Designing an antibody Fv against SdhE

The target is FAD assembly factor SdhE: MDIDNKPRIHWACRRGMRELDISIMPFFEHDYDTLSDDDKRNFIRLLQCDDPDLFNWLMNHGEPTDQGLKHMVSLIQTRNKNRGPVAM

The starting Fv, with VH and VL each numbered sequentially: VH: EVQLVESGGGLVQPGGSLRLSCVASGFSISWYDMNWVRQAPGKGLEWLSYINFDGTIKYYADSVKGRFTISRDNAKNSMYLQMNSLRAEDTAVYYCVRREPGTLDEDVFTEGISWGQGTLVTVSS VL: DIVMTQSPLSLPVTPGEPASISCRSSQSLLLSGLNYLDWYLQKPGQSPQLLIYLASKRASGVPDRFSGSGSGTDFTLKISRVEAEDVGVYYCMQDLDSITFGQGTRLEIK

Co-folded model of the target and the binder:
Amino acid sequence: MDIDNKPRIHWACRRGMRELDISIMPFFEHDYDTLSDDDKRNFIRLLQCDDPDLFNWLMNHGEPTDQGLKHMVSLIQTRNKNRGPVAM
Amino acid sequence: EVQLVESGGGLVQPGGSLRLSCVASGFSISWYDMNWVRQAPGKGLEWLSYINFDGTIKYYADSVKGRFTISRDNAKNSMYLQMNSLRAEDTAVYYCVRREPGTLDEDVFTEGISWGQGTLVTVSS
Amino acid sequence: DIVMTQSPLSLPVTPGEPASISCRSSQSLLLSGLNYLDWYLQKPGQSPQLLIYLASKRASGVPDRFSGSGSGTDFTLKISRVEAEDVGVYYCMQDLDSITFGQGTRLEIK
């Protein structure tokens, strides 16, 4: 996947539940362009994971075994926590 | 493969009640927000109700608020619409609907909304 | 609620001729380079089926005679050469904020 194909990546941020959308969409909107190329690739790999895994990880009910995915979950949570009101 | 099957439609008199069911297969409903949509004969599509994945958030169209109640039983992989105080204008085919998640696969474009086959509700004297 | 308005509501066409359907939204559907506007076709006796998503992308199995265009609040569905199987009601739909539908455009062979 081309890390510069933002429309396609943004589409993949759309999940089956609103709880995921409110975590993933704001991060993509506000933080994706600031990521290193390696972090962008890890974000894309994270979006390929199933919604149950994403929900559990982002709600602190476990963590990925893959270190790149683990870092990305932590980064999403940190950036969302530190950001002001979410503009969606 | 994702499938949604509605049931519980039928003929009912004005003021009566019906309970519609939507049974899902090919996925776990526990991880998806769900909706009801209806279409009256010869009319357009009307969104009716939304329920989030665990049932803690519910929304209704003004046309049905106070009369219809959406619910889900994730253990049974099912969603329901309880319809009370039915009126002639509630005559329609009722669909359960799942908003499809996006995909990174450029060769697969089955995004949008998954629909069931619908169940007919007729409200008539 | 975002109100979706279609025109025309009735579209008689001759087979082989082009057809065009307009959809306007009461609010912009553009977010981060994507337009959250879908087009559906409901053939007689069937459930609605997805034709176009994100304003311009064809769904799987949809012929290339169908195309979508537009951005923000104004969108168009075009059929370059109408065939008999294209008969039905066309709906635009937004899913940026909840789900709302246009009134539908009935395409008929004249």
């Amino acid at each position: 996947m081309d890390i510069d194909n933002k429309p396609r990546i943004h589409w993949a941020c759309r999940r089956g539940m609103r709880e995921l959308d409110i975590s993933i969409m704001p991060f993509f909107e506000h933080d994706y362009d600031t990521l290193s190329d390696d972090d962008k690739r890890n974000f894309i790999r994270l979006l390929q994971c199933d919604d149950p895994d994403l929900f559990n990880w982002l709600m602190n009910h476990g963590e990925p075994t893959d270190q790149g995915l683990k870092h990305m979950v932590s980064l999403i949570q940190t950036r969302n926590k530190n950001r002001g009101p979410v503009a969606m | 493969e994702v499938q949604l099957v509605e049931s519980g439609g039928g003929l009912v008199q004005p003021g009566g009640s019906l309970r519609l069911s939507c049974v899902a297969s090919g996925f776990s409903i526990s991880w998806y927000d769900m909706n009801w949509v209806r279409q009256a004969p010869g009319k357009g599509l009307e969104w009716l109700s939304y329920i989030n994945f665990d049932g803690t958030i519910k929304y209704y169209a003004d046309s049905v608020k106070g009369r219809f109640t959406i619910s889900r039983d994730n253990a049974k992989n099912s969603m329901y619409l309880q319809m009370n105080s039915l009126r002639a204008e509630d005559t329609a085919v009722y669909y359960c609907v799942r908003r499809e998640p996006g995909t990174l696969d450029e060769d697969v474009f089955t995004e949008g909304i998954s629909w069931g086959q619908g169940t007919l509700v007729t409200v008539s004297s | 609620d975002i109100v979706m308005t279609q025109s025309p509501l009735s579209l008689p066409v001759t087979p082989g001729e082009p057809a065009s359907i307009s959809c306007r939204s009461s609010q912009s559907l553009l977010l981060s380079g994507l337009n959250y506007l879908d087009w559906y076709l409901q053939k007689p006796g069937q459930s609605p089926q997805l034709l176009i998503y994100l304003a311009s992308k064809r769904a799987s199995g949809v012929p290339d005679r169908f195309s979508g265009s537009g951005s923000g609040t104004d969108f168009t569905l075009k059929i370059s050469r109408v065939e008999a199987e294209d008969v039905g009601v066309y709906y635009c739909m937004q899913d940026l904020d909840s789900i709302t539908f246009g009134q539908g455009t009935r395409l008929e062979i004249k």

All structures and outcomes here are computed predictions, and none has been tested experimentally.

Round 1 makes VH T103H/L104R/D105N/G112P, and predicted affinity falls sharply. In the starting design, VH L104 in CDR-H3 nestles among target M1, R8, A12, I44 and Q48, while the backbones of its two neighbours hydrogen-bond to target R8. Arginine brings a charge into that partly nonpolar site, and proline may distort the backbone that bonds to target R14. Both are inferences, since the variant cannot be placed reliably.

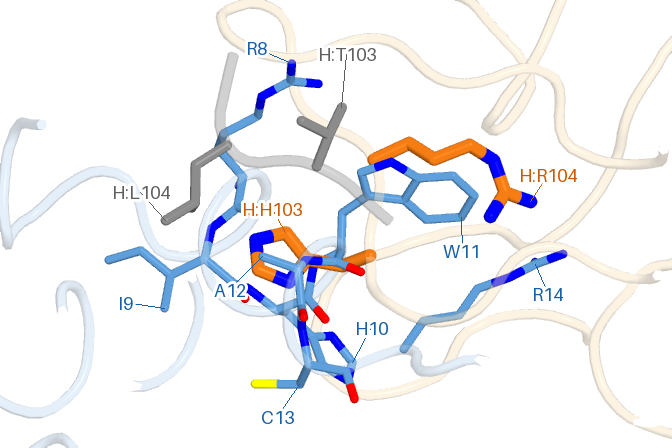
VH L104R and T103H are overlaid on the earlier pose near target R8 to R14, with old side chains gray, new ones orange and target residues blue. Only one of the repeated predictions is pictured each time, with dashes for its possible hydrogen bonds; some don't hold up in repeat predictions, and the text doesn't count them.

Round 2 combines VH G112R with VL L31R/S32V and scores above the start, becoming the parent sequence. VH R112 lies against target W11, though it also sits near the like charge of target R14. In CDR-L1, VL R31 keeps the leucine's contact with target H10, and VL V32 reaches target K6 and F28 as well as H10. The added packing probably helps, but no single replacement can be credited.

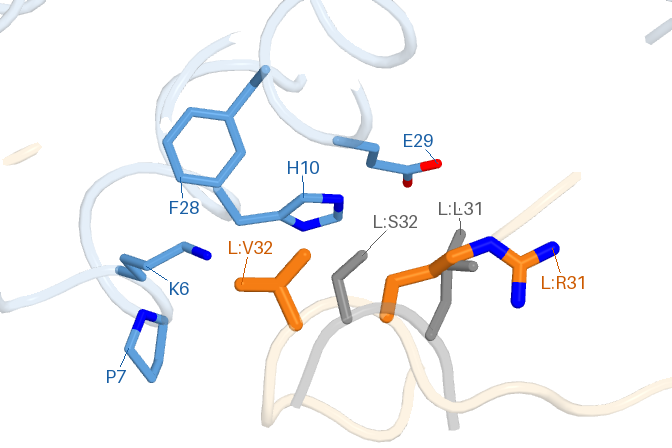
VL S32V and L31R are shown with target K6, H10, F28 and E29.

Round 3 tries VH Y32N/T103E with VL D97T, and the variant is predicted to bind far more weakly. In the parent sequence, VH Y32 rests on target G16, while the other two positions only graze the target. No dependable complex emerges, and these modest contacts do not explain so large a drop.

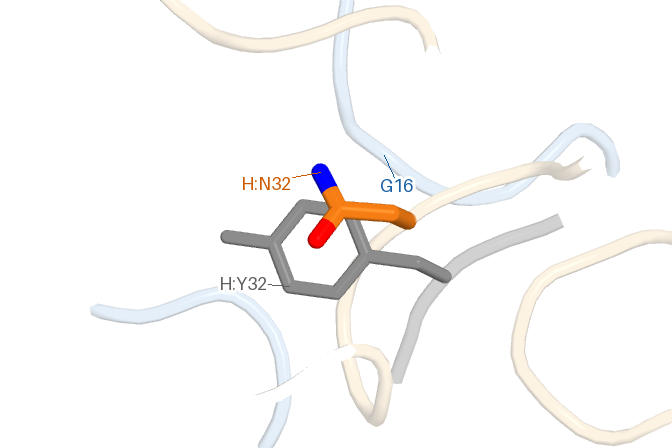
VH Y32N is overlaid on the earlier pose beside target G16.

With VH G102L/T103L and VL R31Y in round 4, predicted affinity falls steeply. VH G102 pairs backbone to backbone with target R14, a close approach that may leave little room for leucine. The replacements also add bulk at VH 103 and change the VL residue lying on target H10. The variant's placement is uncertain, so the cause stays open.

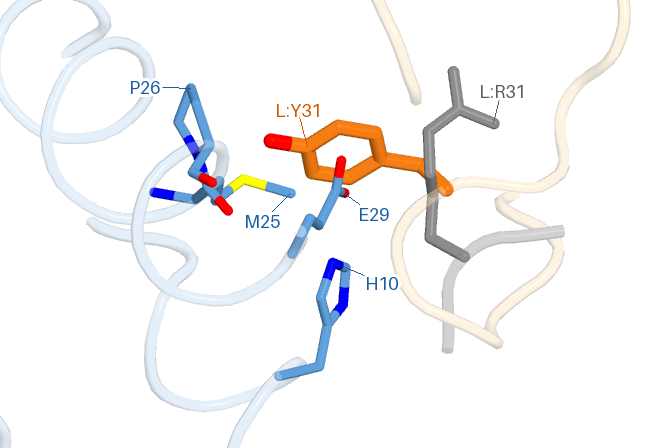
VL R31Y is overlaid on the earlier pose near target H10, M25, P26 and E29.

Round 5, VH Y32D/F53L/Y59G, scores far below the parent sequence. VH D32 gives up the tyrosine's contact with target G16 and sits near target D51, where the two acids probably repel. VH L53 still touches target M17 and F55 but no longer reaches E19, and VH G59 loses a faint contact with target R18.

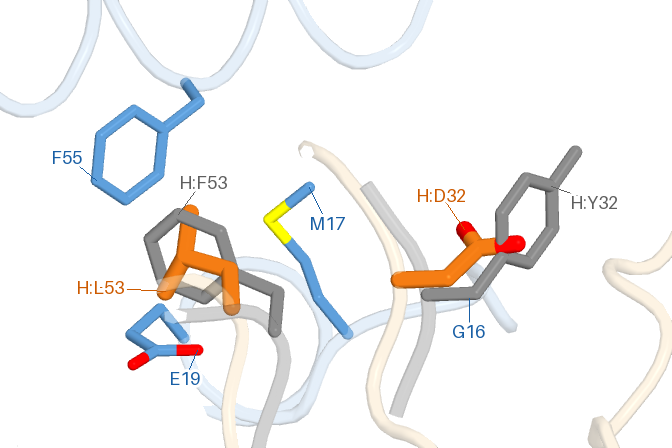
VH F53L and Y32D are shown with target G16, M17, E19 and F55.

Round 6 brings VH T103V/R112T and VL V32S, and predicted binding is much weaker. This removes both the arginine lying on target W11 and the valine touching target K6, H10 and F28. Smaller polar side chains plausibly cover these surfaces less well, though there is no trustworthy structure to confirm it.

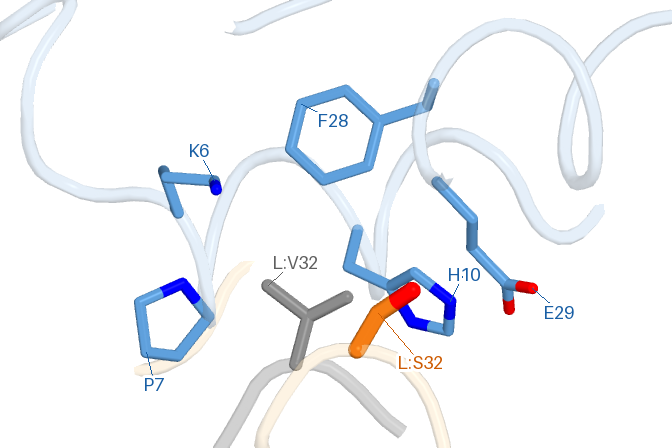
VL V32S is overlaid on the earlier pose near target K6, H10 and F28.

In round 7, VH Y32F with VL L34P/Y36F scores far lower than the parent sequence. VL Y36 hydrogen-bonds to target H10, and phenylalanine lacks the hydroxyl for that. VL L34 covers target P7 and W11, and proline could both shrink that contact and bend CDR-L1. VH F32 keeps the ring that lay on target G16, but the new contacts cannot be established.

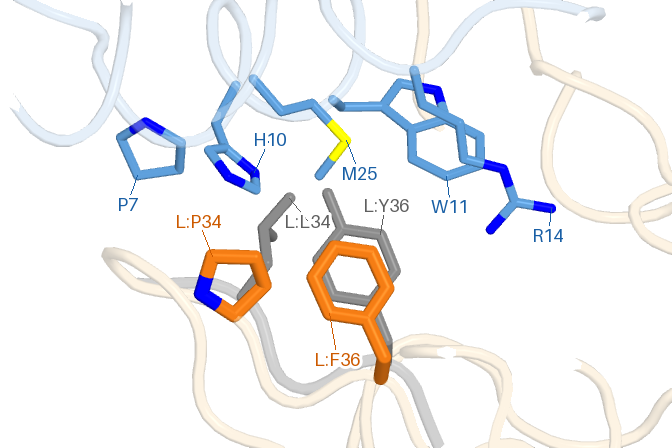
VL Y36F and L34P are overlaid on the earlier pose near target P7, H10, W11 and R14.

Round 8 makes VH W31I/N52D/P101W and VL Y36W, and predicted affinity falls a long way. The parent sequence has VH W31 across target M17, P52 and F55, and VH N52 hydrogen-bonded to target E19. Isoleucine offers less surface, and aspartate would face another acid. The new tryptophans may also crowd target R15 and H10. Without a reliable pose, any of these could be responsible.

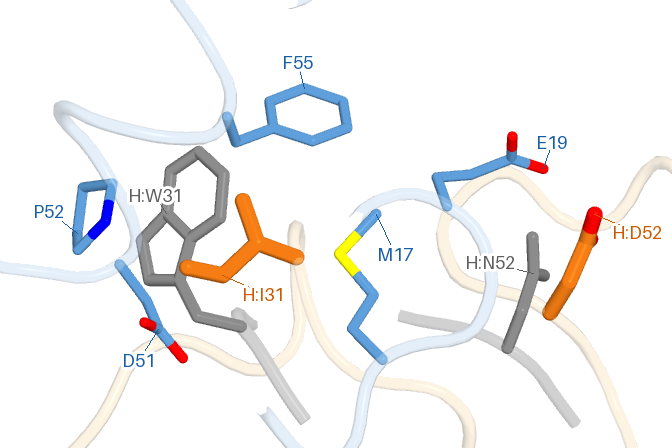
VH W31I and N52D are shown with target M17, E19, P52 and F55.

Round 9 tests VH F53E/G102A/L104I with VL L34K, which is predicted to bind much more weakly. Charges replace two hydrophobic residues, VH F53 on target M17, E19 and F55, and VL L34 on target P7 and W11. The subtler CDR-H3 replacements could disturb the fit at target R14 and A12. The variant finds no convincing binding mode, so this reading rests on the old contacts.

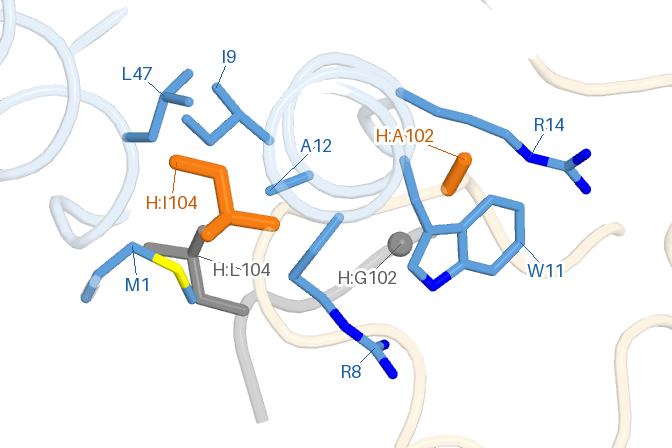
VH L104I and G102A are overlaid on the earlier pose near target M1, R8, A12 and R14.

Round 10 combines VH Y32N/T103E/I113F with VL K57Y, and predicted affinity rises, making this the parent sequence. VL Y57 rests on target P7, where lysine made no lasting contact, and an aromatic face suits a proline ring. VH E103 hydrogen-bonds to target R8 through its backbone. Nearby, VH L104 gains target I9 and L47, and VH E106 bonds to target N5. VH N32 only brushes the target, VH F113 stays clear of it, and a few contacts are lost, including VL R31 on target H10. Y32N/T103E also appears in round 3, so the accompanying replacements evidently matter.

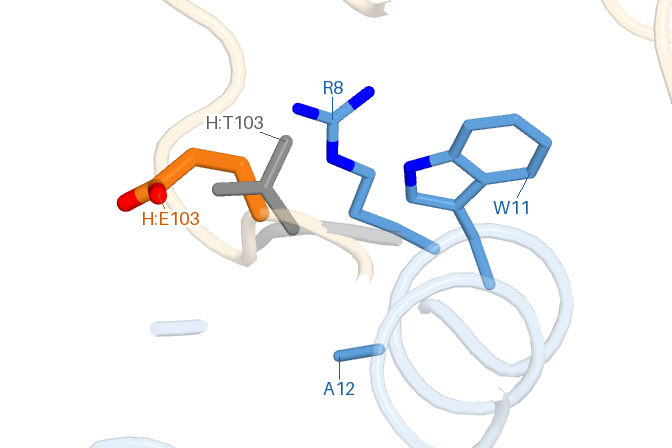
VH T103E is shown with target R8, W11 and A12.

Round 11 pairs VH R112W with VL D95E and scores far below the new parent sequence. VH R112 by now lies along target W11 and R14 and hydrogen-bonds to both backbones, whereas tryptophan holds no stable contact. VL E95 keeps the salt bridge to target R14 but loses the aspartate's backbone hydrogen bond, and VL Y36 lets go of target M25 and E29. This network seems sensitive to side-chain shape as well as charge.

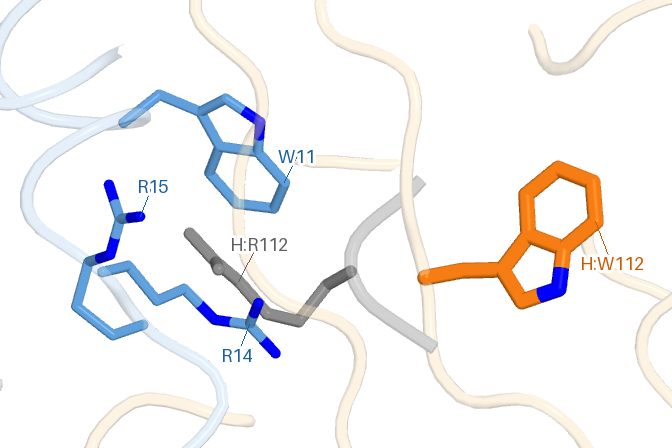
VH R112W is shown with target W11, R14 and R15.

Round 12, VL N35S/D97T, is predicted to bind more tightly and becomes the parent sequence. VL D97 had no steady partner, but T97 makes a backbone hydrogen bond to target R18, as VL D95 and L96 now also do. VL 35 stays off the target before and after. Losing an acid near an arginine might look costly, so the gain probably comes from how CDR-L3 presents its backbone, which either replacement could influence.

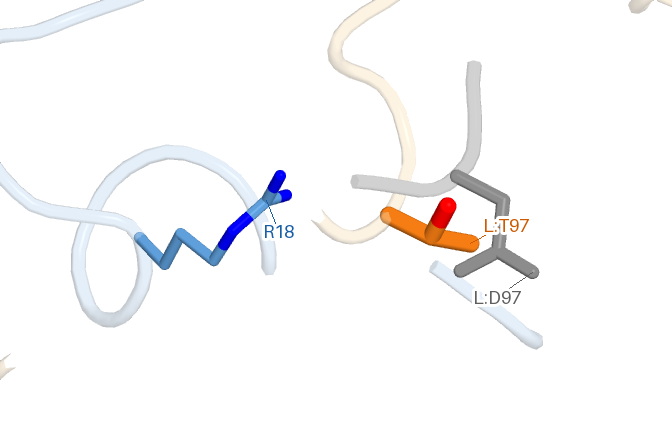
VL D97T is shown with target R18.

Round 13 makes VH E100D and VL L34V/Y36N/D38S, and predicted affinity falls. VL Y36 bonded to target H10 and E29 while lying against H10, R14 and M25. Asparagine offers only a hydrogen bond to R14. VL V34 adds contact with target P7, which apparently does not make up for the lost ring. The other two positions had only marginal contacts.

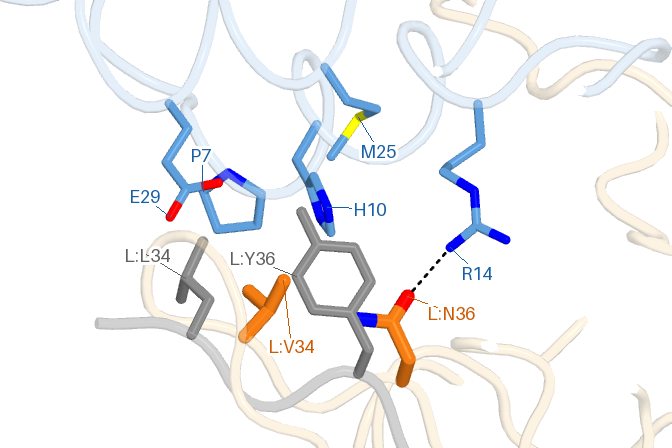
VL Y36N and L34V are shown with target P7, H10, R14, M25 and E29.

In round 14, VH N32Y/E103S/R112G scores below the parent sequence. VH Y32 regains target G16, and VH S103 keeps the backbone bond to target R8. VH G112 bonds to target R14 through its backbone but cannot replace the arginine's packing on W11 and R14, a likely cost. VH L104 also loses target L47, and VH T110 loses target R8 and W11.

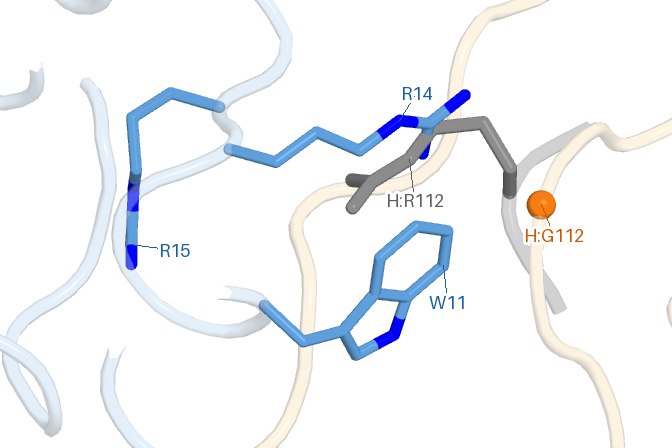
VH R112G is shown with target W11, R14 and R15.

Round 15 restores starting residues with VH E103T/R112G and VL R31L/V32S, and predicted affinity falls heavily. The packing of VH R112 goes again, this time along with the backbone bond from VH 103 to target R8. In the parent sequence, VL R31 forms a salt bridge with target E29 and bonds to the backbone of target A87, while VL V32 also leans on E29. Their replacements hardly reach the target. These extra losses may be why the drop is larger than in round 14.

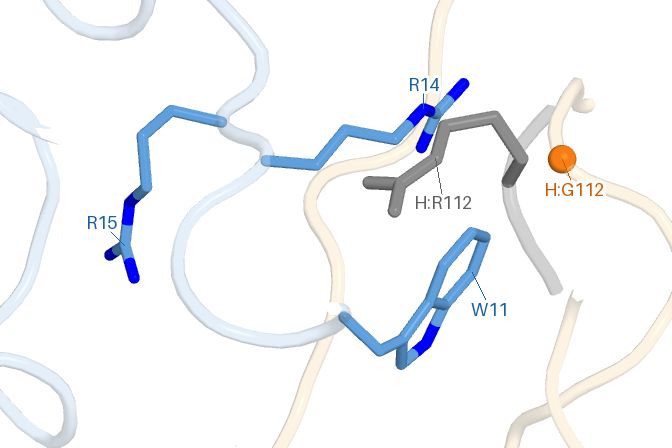
VH R112G is drawn beside target W11, R14 and R15.

Round 16 tries VH G102R with VL L54T, and the Fv is predicted to bind far more weakly. VH R102 touches target W11 but forfeits the glycine's backbone pairing with target R14, and VH L104 slips off target I9. VL T54 loses the leucine's contact with target H10. Together with rounds 4 and 9, this suggests that VH 102 needs glycine, although it is never changed alone.

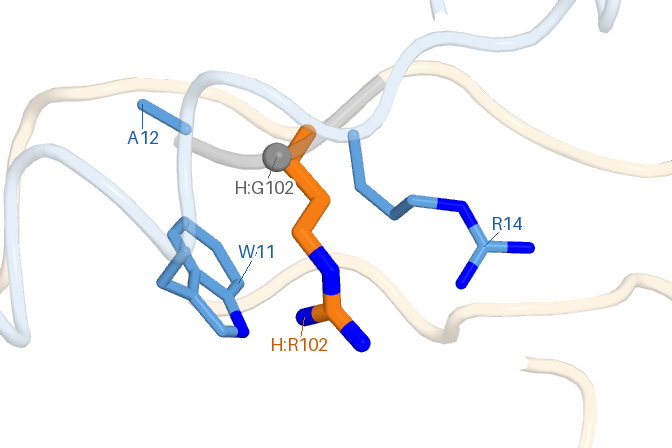
VH G102R is shown with target W11, A12 and R14.

With VH N52Y/E100Q in round 17, predicted affinity falls. VH Y52 trades the asparagine's hydrogen bond to target E19 for contact with target R18, while VH Y50 loses R18 and VH F53 loses E19. VH Q100 skims the target just as glutamate did, so the bulky ring in CDR-H2 is the likelier cause.

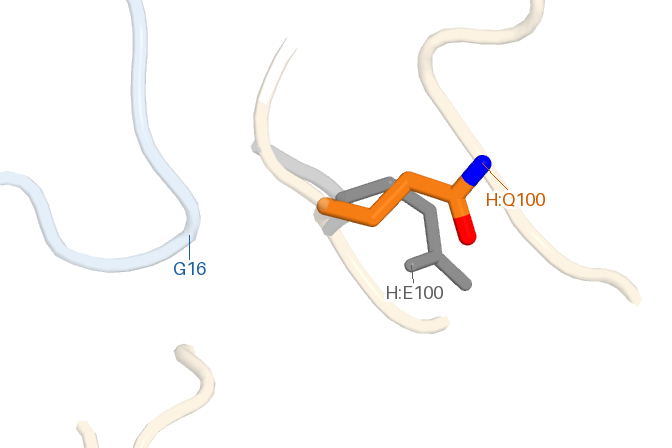
VH E100Q is shown with target G16.

Round 18, VH W31Y/E103T with VL Y36F, scores far below the parent sequence. VH Y31 still covers target M17 and P52 but misses F55, which the larger tryptophan reached. VH T103 loses the backbone bond to target R8. VL F36 keeps the ring's packing but, lacking a hydroxyl, gives up the hydrogen bonds to target H10 and E29.

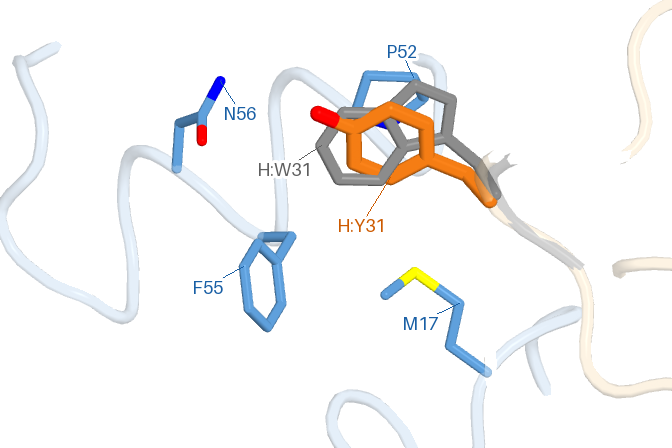
VH W31Y is shown with target M17, P52, F55 and N56.

The best design is the one from round 12, carrying VH Y32N/T103E/G112R/I113F and VL L31R/S32V/N35S/K57Y/D97T. It is predicted to bind far more tightly than the start, with a confidently modelled interface.

Its sequence is: VH: EVQLVESGGGLVQPGGSLRLSCVASGFSISWNDMNWVRQAPGKGLEWLSYINFDGTIKYYADSVKGRFTISRDNAKNSMYLQMNSLRAEDTAVYYCVRREPGELDEDVFTERFSWGQGTLVTVSS VL: DIVMTQSPLSLPVTPGEPASISCRSSQSLLRVGLSYLDWYLQKPGQSPQLLIYLASYRASGVPDRFSGSGSGTDFTLKISRVEAEDVGVYYCMQDLTSITFGQGTRLEIK

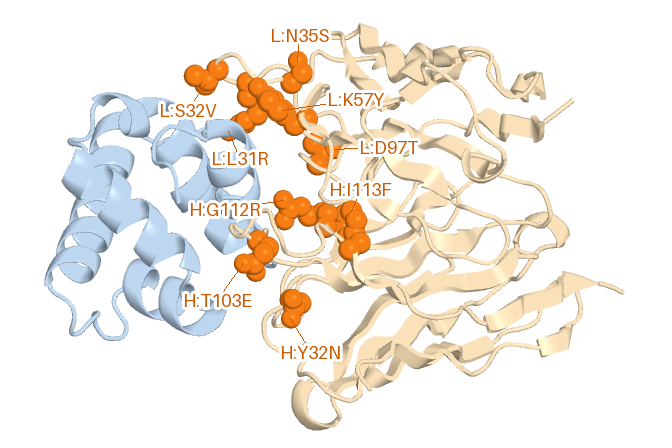
The whole final complex has the target in pale blue, the binder in pale orange and the side chains that differ from the start as orange spheres.

Against SdhE, the predictions favor a CDR-H3 that fits closely along target R8 to R14. That means glycine at VH 102 for backbone pairing, a VH 103 backbone that reaches R8, leucine at VH 104 among target I9, A12, I44 and L47, and arginine at VH 112 along W11 and R14. They also favor the large aromatics VH W31 and F53 over target M17 and F55, and the small amide VH N52 at target E19.

In VL, the favored residues are Y36, with both ring and hydroxyl, R31 and V32 at target E29, Y57 on target P7, D95 against target R14, and a CDR-L3 backbone that meets target R18, as it does with T97. The things to avoid are charges at the hydrophobic contacts, acids facing target E19 or D51, side chains at VH 102, and smaller residues in place of VH W31, VH F53 or VL Y36. Every round changes several residues together, so each single-position preference remains an inference.